Student: The target is the WYL domain-containing protein from Christensenella: MDIIDRTLAFAKREDRPVIVVYQGKKGISQRRVYVRGIAGDKITVYCTQKKAIRVFDRAGVLSAMLADE

The starting antibody Fv, numbered sequentially along each chain, is: VH: EVQLQQSGTVLARPGASVKMSCEASGYSFTSGQIHWLKKRPGQGLEWIGTIVPQFGVTSYNQRFKGKAKLTAVTSTSTAYMELSSLTNEDSAVYYCTRIGYFSSDSPLKAYWGQGTTLTVSS VL: DIQMTQTTSSLSASLGDRVTISCRASQDVDSDLTWYQQKPDGTVKLLIYYADDLASGVPSRFSGSGSGTDYSLTISNLEQEDVANYFCQQSDSEPRTFGGGTKLEIK

In silico complex, binder last:
């Protein structure tokens, strides 16, 4: 399990927001999300800026970052 | 503080190539993405492309495929743009920008380099 | 490509006025709309992101609104320092595209 997978799992478990860089069919974007589900190759998130649920392909998640304090 | 420091003014001849730089400081260079923009007098801004430094992943505006090449060197926190086969249409100010989140609990922020002026003349 | 149109290229108003600058996208950009201020010296400042989120350090007299294809920037209680070019950008779909700008002057 790589660092991205561990970060997403931790963010889901702790209900912490995470910053992802995502490469999708519309292009590359940076999102602030809450992870709601991790199932197979899909990640279900709540995107705080879009105020909506989104489903990401795990392969498109290029990075995941939590705030360190 | 976050800074994007761009390389200096370039004077070039048609047909030449130029490589300009954008040195980042004050944040983790691998944590986001760098965008490159073109600005000509009297015209709006054009997005050239984006690079994600951690993996060197790029995405280009189709208008600039073959014209622009984006790279990054993480050890020096520097992004580069190379423009090839220069013509007068390439004369412009070029900006690098970092727009996004720097942590999961910070607001979105935007930083622009100061711009690199390119003049292509015979 | 998504075209961003600012039909008003220049706008003249008085100190203390409320002004509204419009930006229209050729298709739905899902509120992924950013407003920038460019001062006469060329420096660019982020004002609004995601259509209505005020950027850090921006006075509350700036506000953004809209959805779908139609978006607006409102500046209340206009001040001399607001003399600038205001332009929008969509980031919903690549290529990211910009409006042509609206230059604001104080008469």

Tutor: All the structures and binding effects we discuss are computed predictions, not measurements.

Student: Is light-chain Y50V good or bad for binding?

Tutor: Neither, as predicted. Valine touches target Q49 just as tyrosine does, so this CDR-L2 contact seems not to need a ring. We keep the starting design.

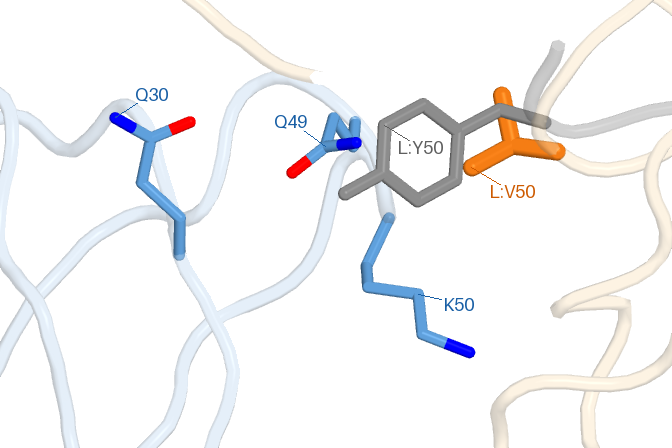
Light-chain Y50V near target Q30, Q49 and K50, with the old side chain gray, the new one orange and target residues blue. Only one of the repeated predictions is pictured each time, with dashes for its possible hydrogen bonds; the text follows the consensus of the predictions, so the two can differ.

Student: Does heavy-chain F55R cost us any binding?

Tutor: No, it brings a large predicted gain. In CDR-H2, phenylalanine rests against target L62, whereas arginine hydrogen-bonds to that residue's backbone. Heavy-chain S31 also gains contact with target M65, and heavy-chain Q33 with target I28 and the Q30 backbone. A long hydrogen-bond donor may seat the neighboring loops better. This becomes the best design so far.

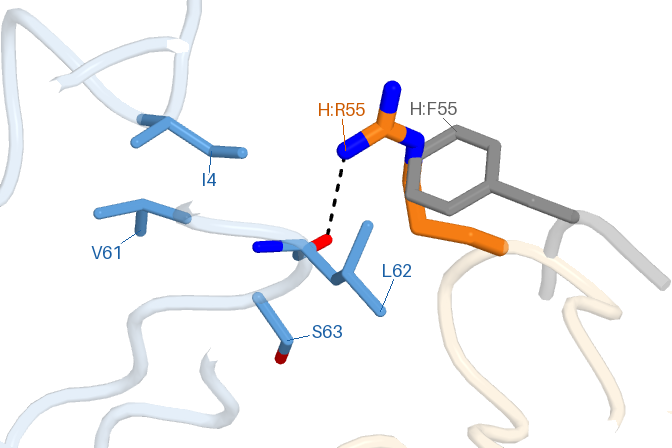
Heavy-chain F55R near target I4, V61, L62 and S63.

Student: With F55R carried forward, do you estimate that heavy-chain Q33E strengthens, weakens or preserves binding?

Tutor: Weakens, by this estimate. This CDR-H1 glutamine lies against target V21 and I28 and hydrogen-bonds with Q30, while glutamate only grazes the area. It probably suffers from bringing charge to a nonpolar patch and lacking the amide's hydrogen-bond donor.

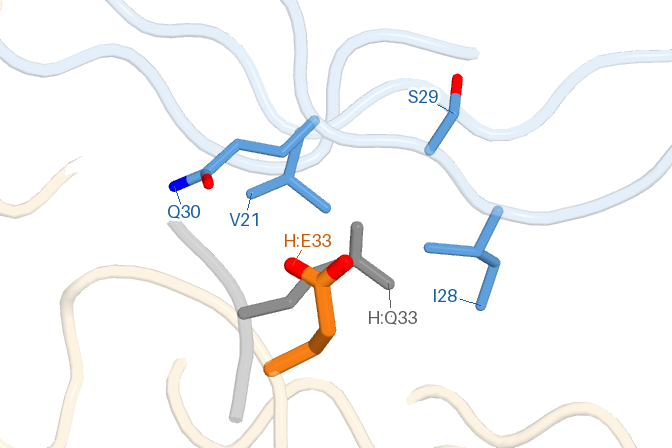
Heavy-chain Q33E near target V21, I28, S29 and Q30.

Student: Good or bad: heavy-chain Y101R?

Tutor: Very bad, in the prediction. This CDR-H3 tyrosine nestles among target I19, Q30, R32 and Q49, hydrogen-bonding to Q49 and the Q30 backbone. Arginine finds no stable contact, and the bond from heavy-chain R55 to target L62 disappears. Positive charge likely fits poorly between the target's nonpolar I19 and positive R32.

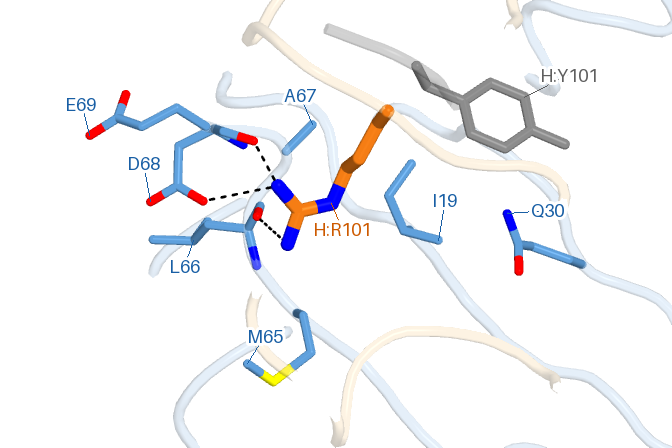
Heavy-chain Y101R near target I19, Q30 and M65 through E69.

Student: Do we lose anything with heavy-chain V52Q?

Tutor: Yes, a great deal of predicted binding. Valine in CDR-H2 fits against target V21, I28 and L62, all hydrophobic. Glutamine loses I28, and its longer, polar side chain presumably matches this patch poorly.

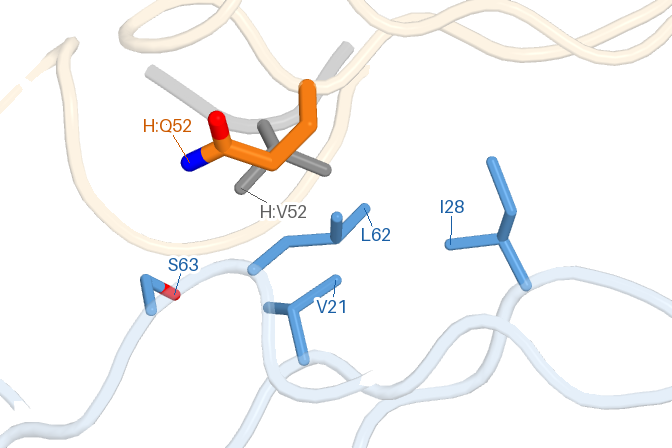
Heavy-chain V52Q near target V21, I28, L62 and S63.

Student: What is your estimate for heavy-chain V52Y?

Tutor: It also weakens predicted binding sharply. Tyrosine adds a hydrogen bond to target S63 but, like glutamine, loses I28. Together, these mutants suggest that a compact, nonpolar fit matters more here than an extra polar contact.

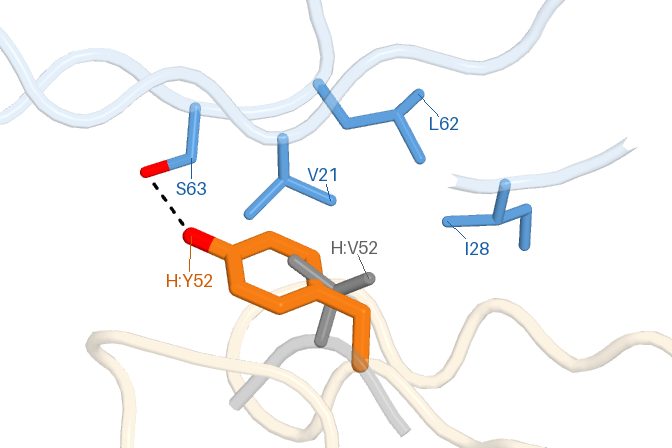
Heavy-chain V52Y near target V21, I28, L62 and S63.

Student: Is light-chain Y50Q good or bad?

Tutor: Neither; predicted binding is about the same. In the best design so far, tyrosine leans on target K50, while glutamine meets Q49. Heavy-chain Q33 loses its bond to the target Q30 backbone, and heavy-chain S59 leaves target I28, at little apparent cost. Tyrosine stays.

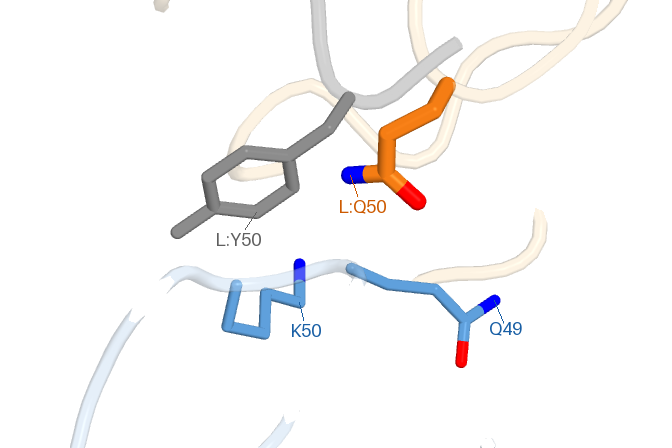
Light-chain Y50Q near target Q49 and K50.

Student: Is there a price for heavy-chain S103H?

Tutor: No, predicted binding holds. The backbone of this CDR-H3 serine hydrogen-bonds to target R32, whereas histidine only brushes target I19, A67 and E69. The contacts don't explain why losing that bond is tolerated. With no gain, we keep serine.

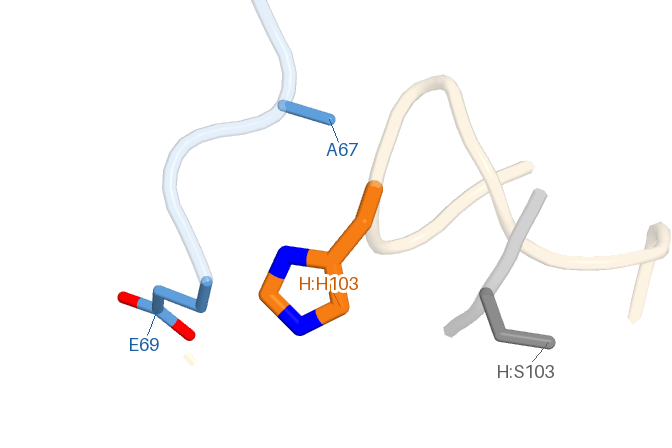
Heavy-chain S103H near target A67 and E69, with the old binder laid onto the new pose.

Student: Would you expect heavy-chain I99S to strengthen, weaken or preserve binding?

Tutor: Weaken it, by this estimate. Both residues hydrogen-bond to target Q30 through their backbone. With serine, though, heavy-chain Q33 loses target I28 and its bond to the Q30 backbone, and heavy-chain Y101 loses contact with target Q49. Isoleucine's bulk may brace these neighbors from within CDR-H3.

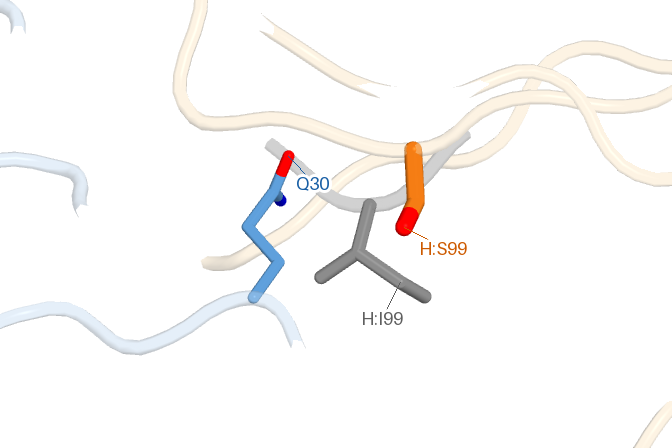
Heavy-chain I99S near target Q30.

Student: Good or bad for binding: light-chain Y50W?

Tutor: Bad, as modelled. Tryptophan touches target Q49 as well as K50, but the salt bridge from light-chain D32 to target K50 breaks. New links from heavy-chain R98 and S103 to target E69 apparently don't compensate. Since valine and glutamine are tolerated, the larger ring may be crowding the lysine.

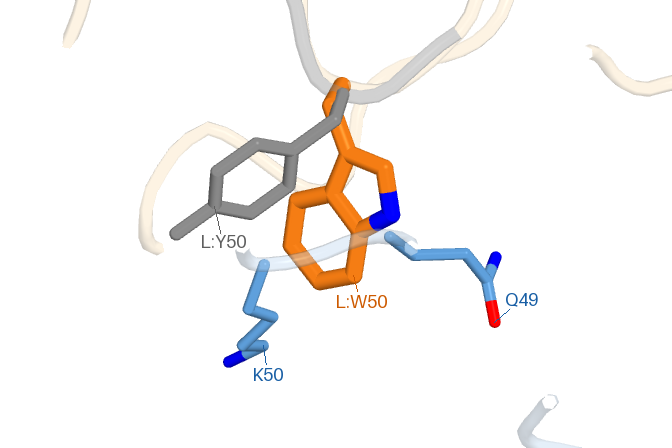
Light-chain Y50W near target Q49 and K50.

Student: Does heavy-chain G32Y cost us binding?

Tutor: Yes, the predicted loss is large. This CDR-H1 glycine only skims target I19, V21 and Q30, while tyrosine presses against I19 and Q30. Nearby residues gain contacts too, so contacts alone don't explain it. The loop may need glycine's small size or backbone flexibility.

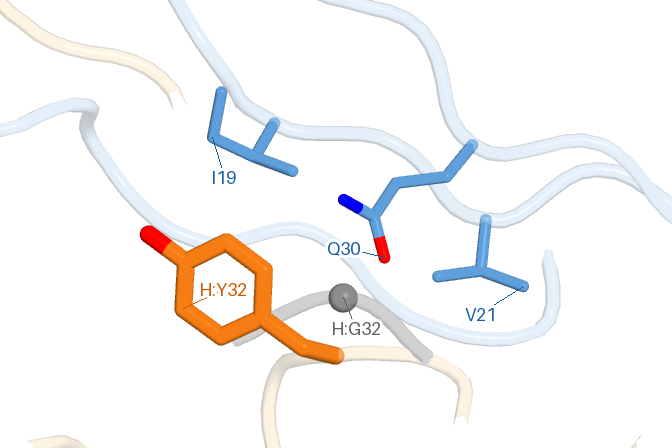
Heavy-chain G32Y near target I19, V21 and Q30.

Student: Your best estimate for light-chain E94R?

Tutor: Much weaker predicted binding. In CDR-L3, glutamate pairs backbone to backbone with target K26, lies against G27 and hydrogen-bonds to the I28 backbone. The mutant can't be placed reliably, so any explanation is tentative, but arginine cannot replace glutamate as a hydrogen-bond acceptor and may repel target K26.

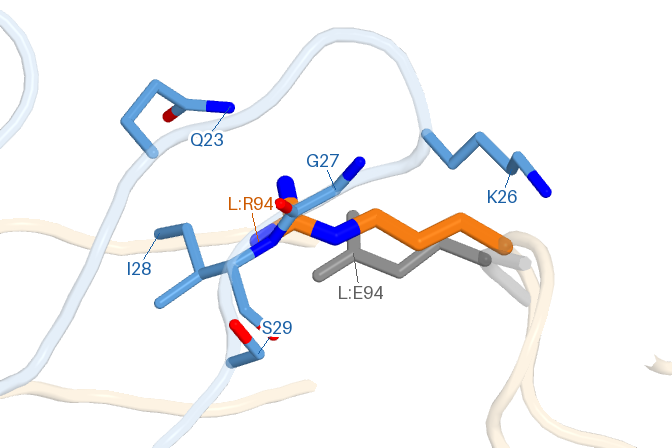
Heavy-chain-paired mutant light-chain E94R laid onto the earlier design's pose, near target Q23 and K26 through S29.

Student: Is light-chain D53L good or bad?

Tutor: Bad, according to the prediction. This CDR-L2 aspartate forms a salt bridge with target K51. Leucine gives that up and touches target Q49, which loses contact with heavy-chain Y101. Nonpolar contact seems a poor trade for charge pairing beside the target's lysines.

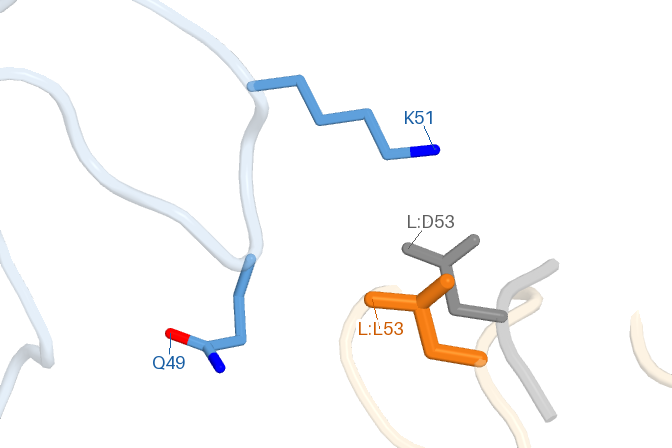
Light-chain D53L near target Q49 and K51.

Student: Does heavy-chain Q33R cost anything?

Tutor: Yes, predicted binding falls steeply. Glutamine fits against target V21 and I28 and bonds with Q30, but with arginine the pose is too uncertain to read new contacts. Since glutamate also does worse, this site probably prefers a neutral side chain.

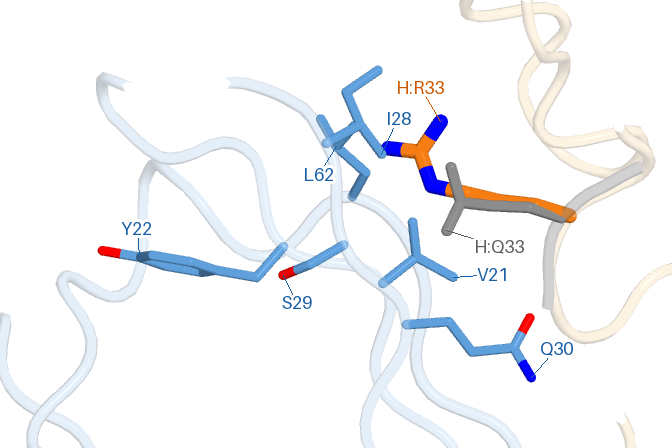
Heavy-chain Q33R laid onto the earlier design's pose, near target V21, Y22, I28, S29, Q30 and L62.

Student: Do you estimate that heavy-chain Y101M strengthens, weakens or preserves binding?

Tutor: Strengthens, by this estimate. Methionine gives up tyrosine's hydrogen bonds to target Q49 and Q30, but keeps contact with I19, Q30 and R32, adds R31, and pairs backbone to backbone with target D68. Heavy-chain P107 also settles against target R32. Set beside the arginine mutant, this suggests a preference for an uncharged, largely nonpolar side chain, with flexibility perhaps improving the fit. We carry it forward.

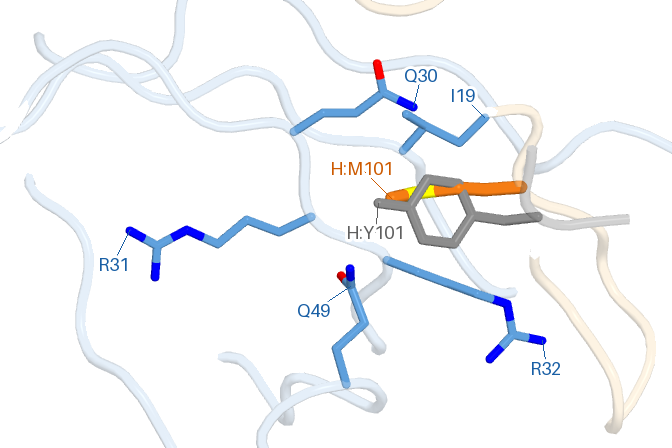
Heavy-chain Y101M near target I19, Q30, R31, R32 and Q49.

Student: Which design is best overall?

Tutor: The one carrying heavy-chain F55R and Y101M, which has a confidently modelled interface and is predicted to bind far better than the start: VH: EVQLQQSGTVLARPGASVKMSCEASGYSFTSGQIHWLKKRPGQGLEWIGTIVPQRGVTSYNQRFKGKAKLTAVTSTSTAYMELSSLTNEDSAVYYCTRIGMFSSDSPLKAYWGQGTTLTVSS VL: DIQMTQTTSSLSASLGDRVTISCRASQDVDSDLTWYQQKPDGTVKLLIYYADDLASGVPSRFSGSGSGTDYSLTISNLEQEDVANYFCQQSDSEPRTFGGGTKLEIK

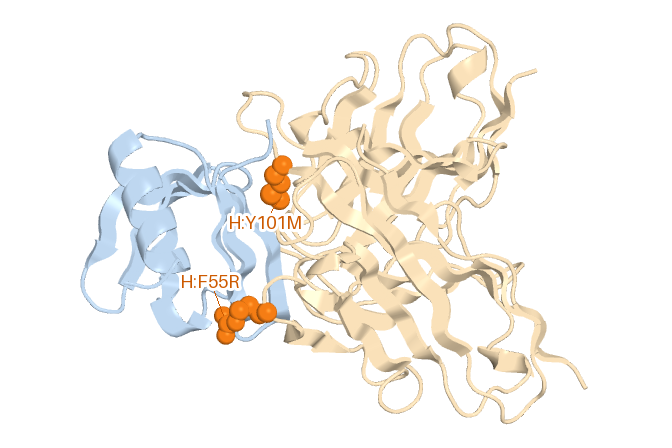
The final complex, with the target pale blue, the binder pale orange and side chains that differ from the start as orange spheres.

Student: What does this target want from a binder?

Tutor: Around target V21, I28 and L62, the predictions favor compact, nonpolar heavy-chain V52, a neutral amide at heavy-chain 33, and heavy-chain R55 bonding to the L62 backbone. Along target I19 and Q30 through R32, they favor flexible, nonpolar heavy-chain M101, with heavy-chain G32 kept small and I99 kept bulky.

The light chain meets the target's lysines with acids: D30 and D32 pair with target K50, D53 with K51, and D92 with K26, while light-chain E94 holds the target backbone at K26 and I28. Of these, only D53 and E94 are probed by mutation, and both are worth keeping.

Light-chain 50 and heavy-chain 103 allow some variety. The predictions argue against charge at heavy-chain 33, arginine at heavy-chain 101 or light-chain 94, larger side chains at heavy-chain 32 or 52, and tryptophan at light-chain 50, even when the extra bulk adds contacts.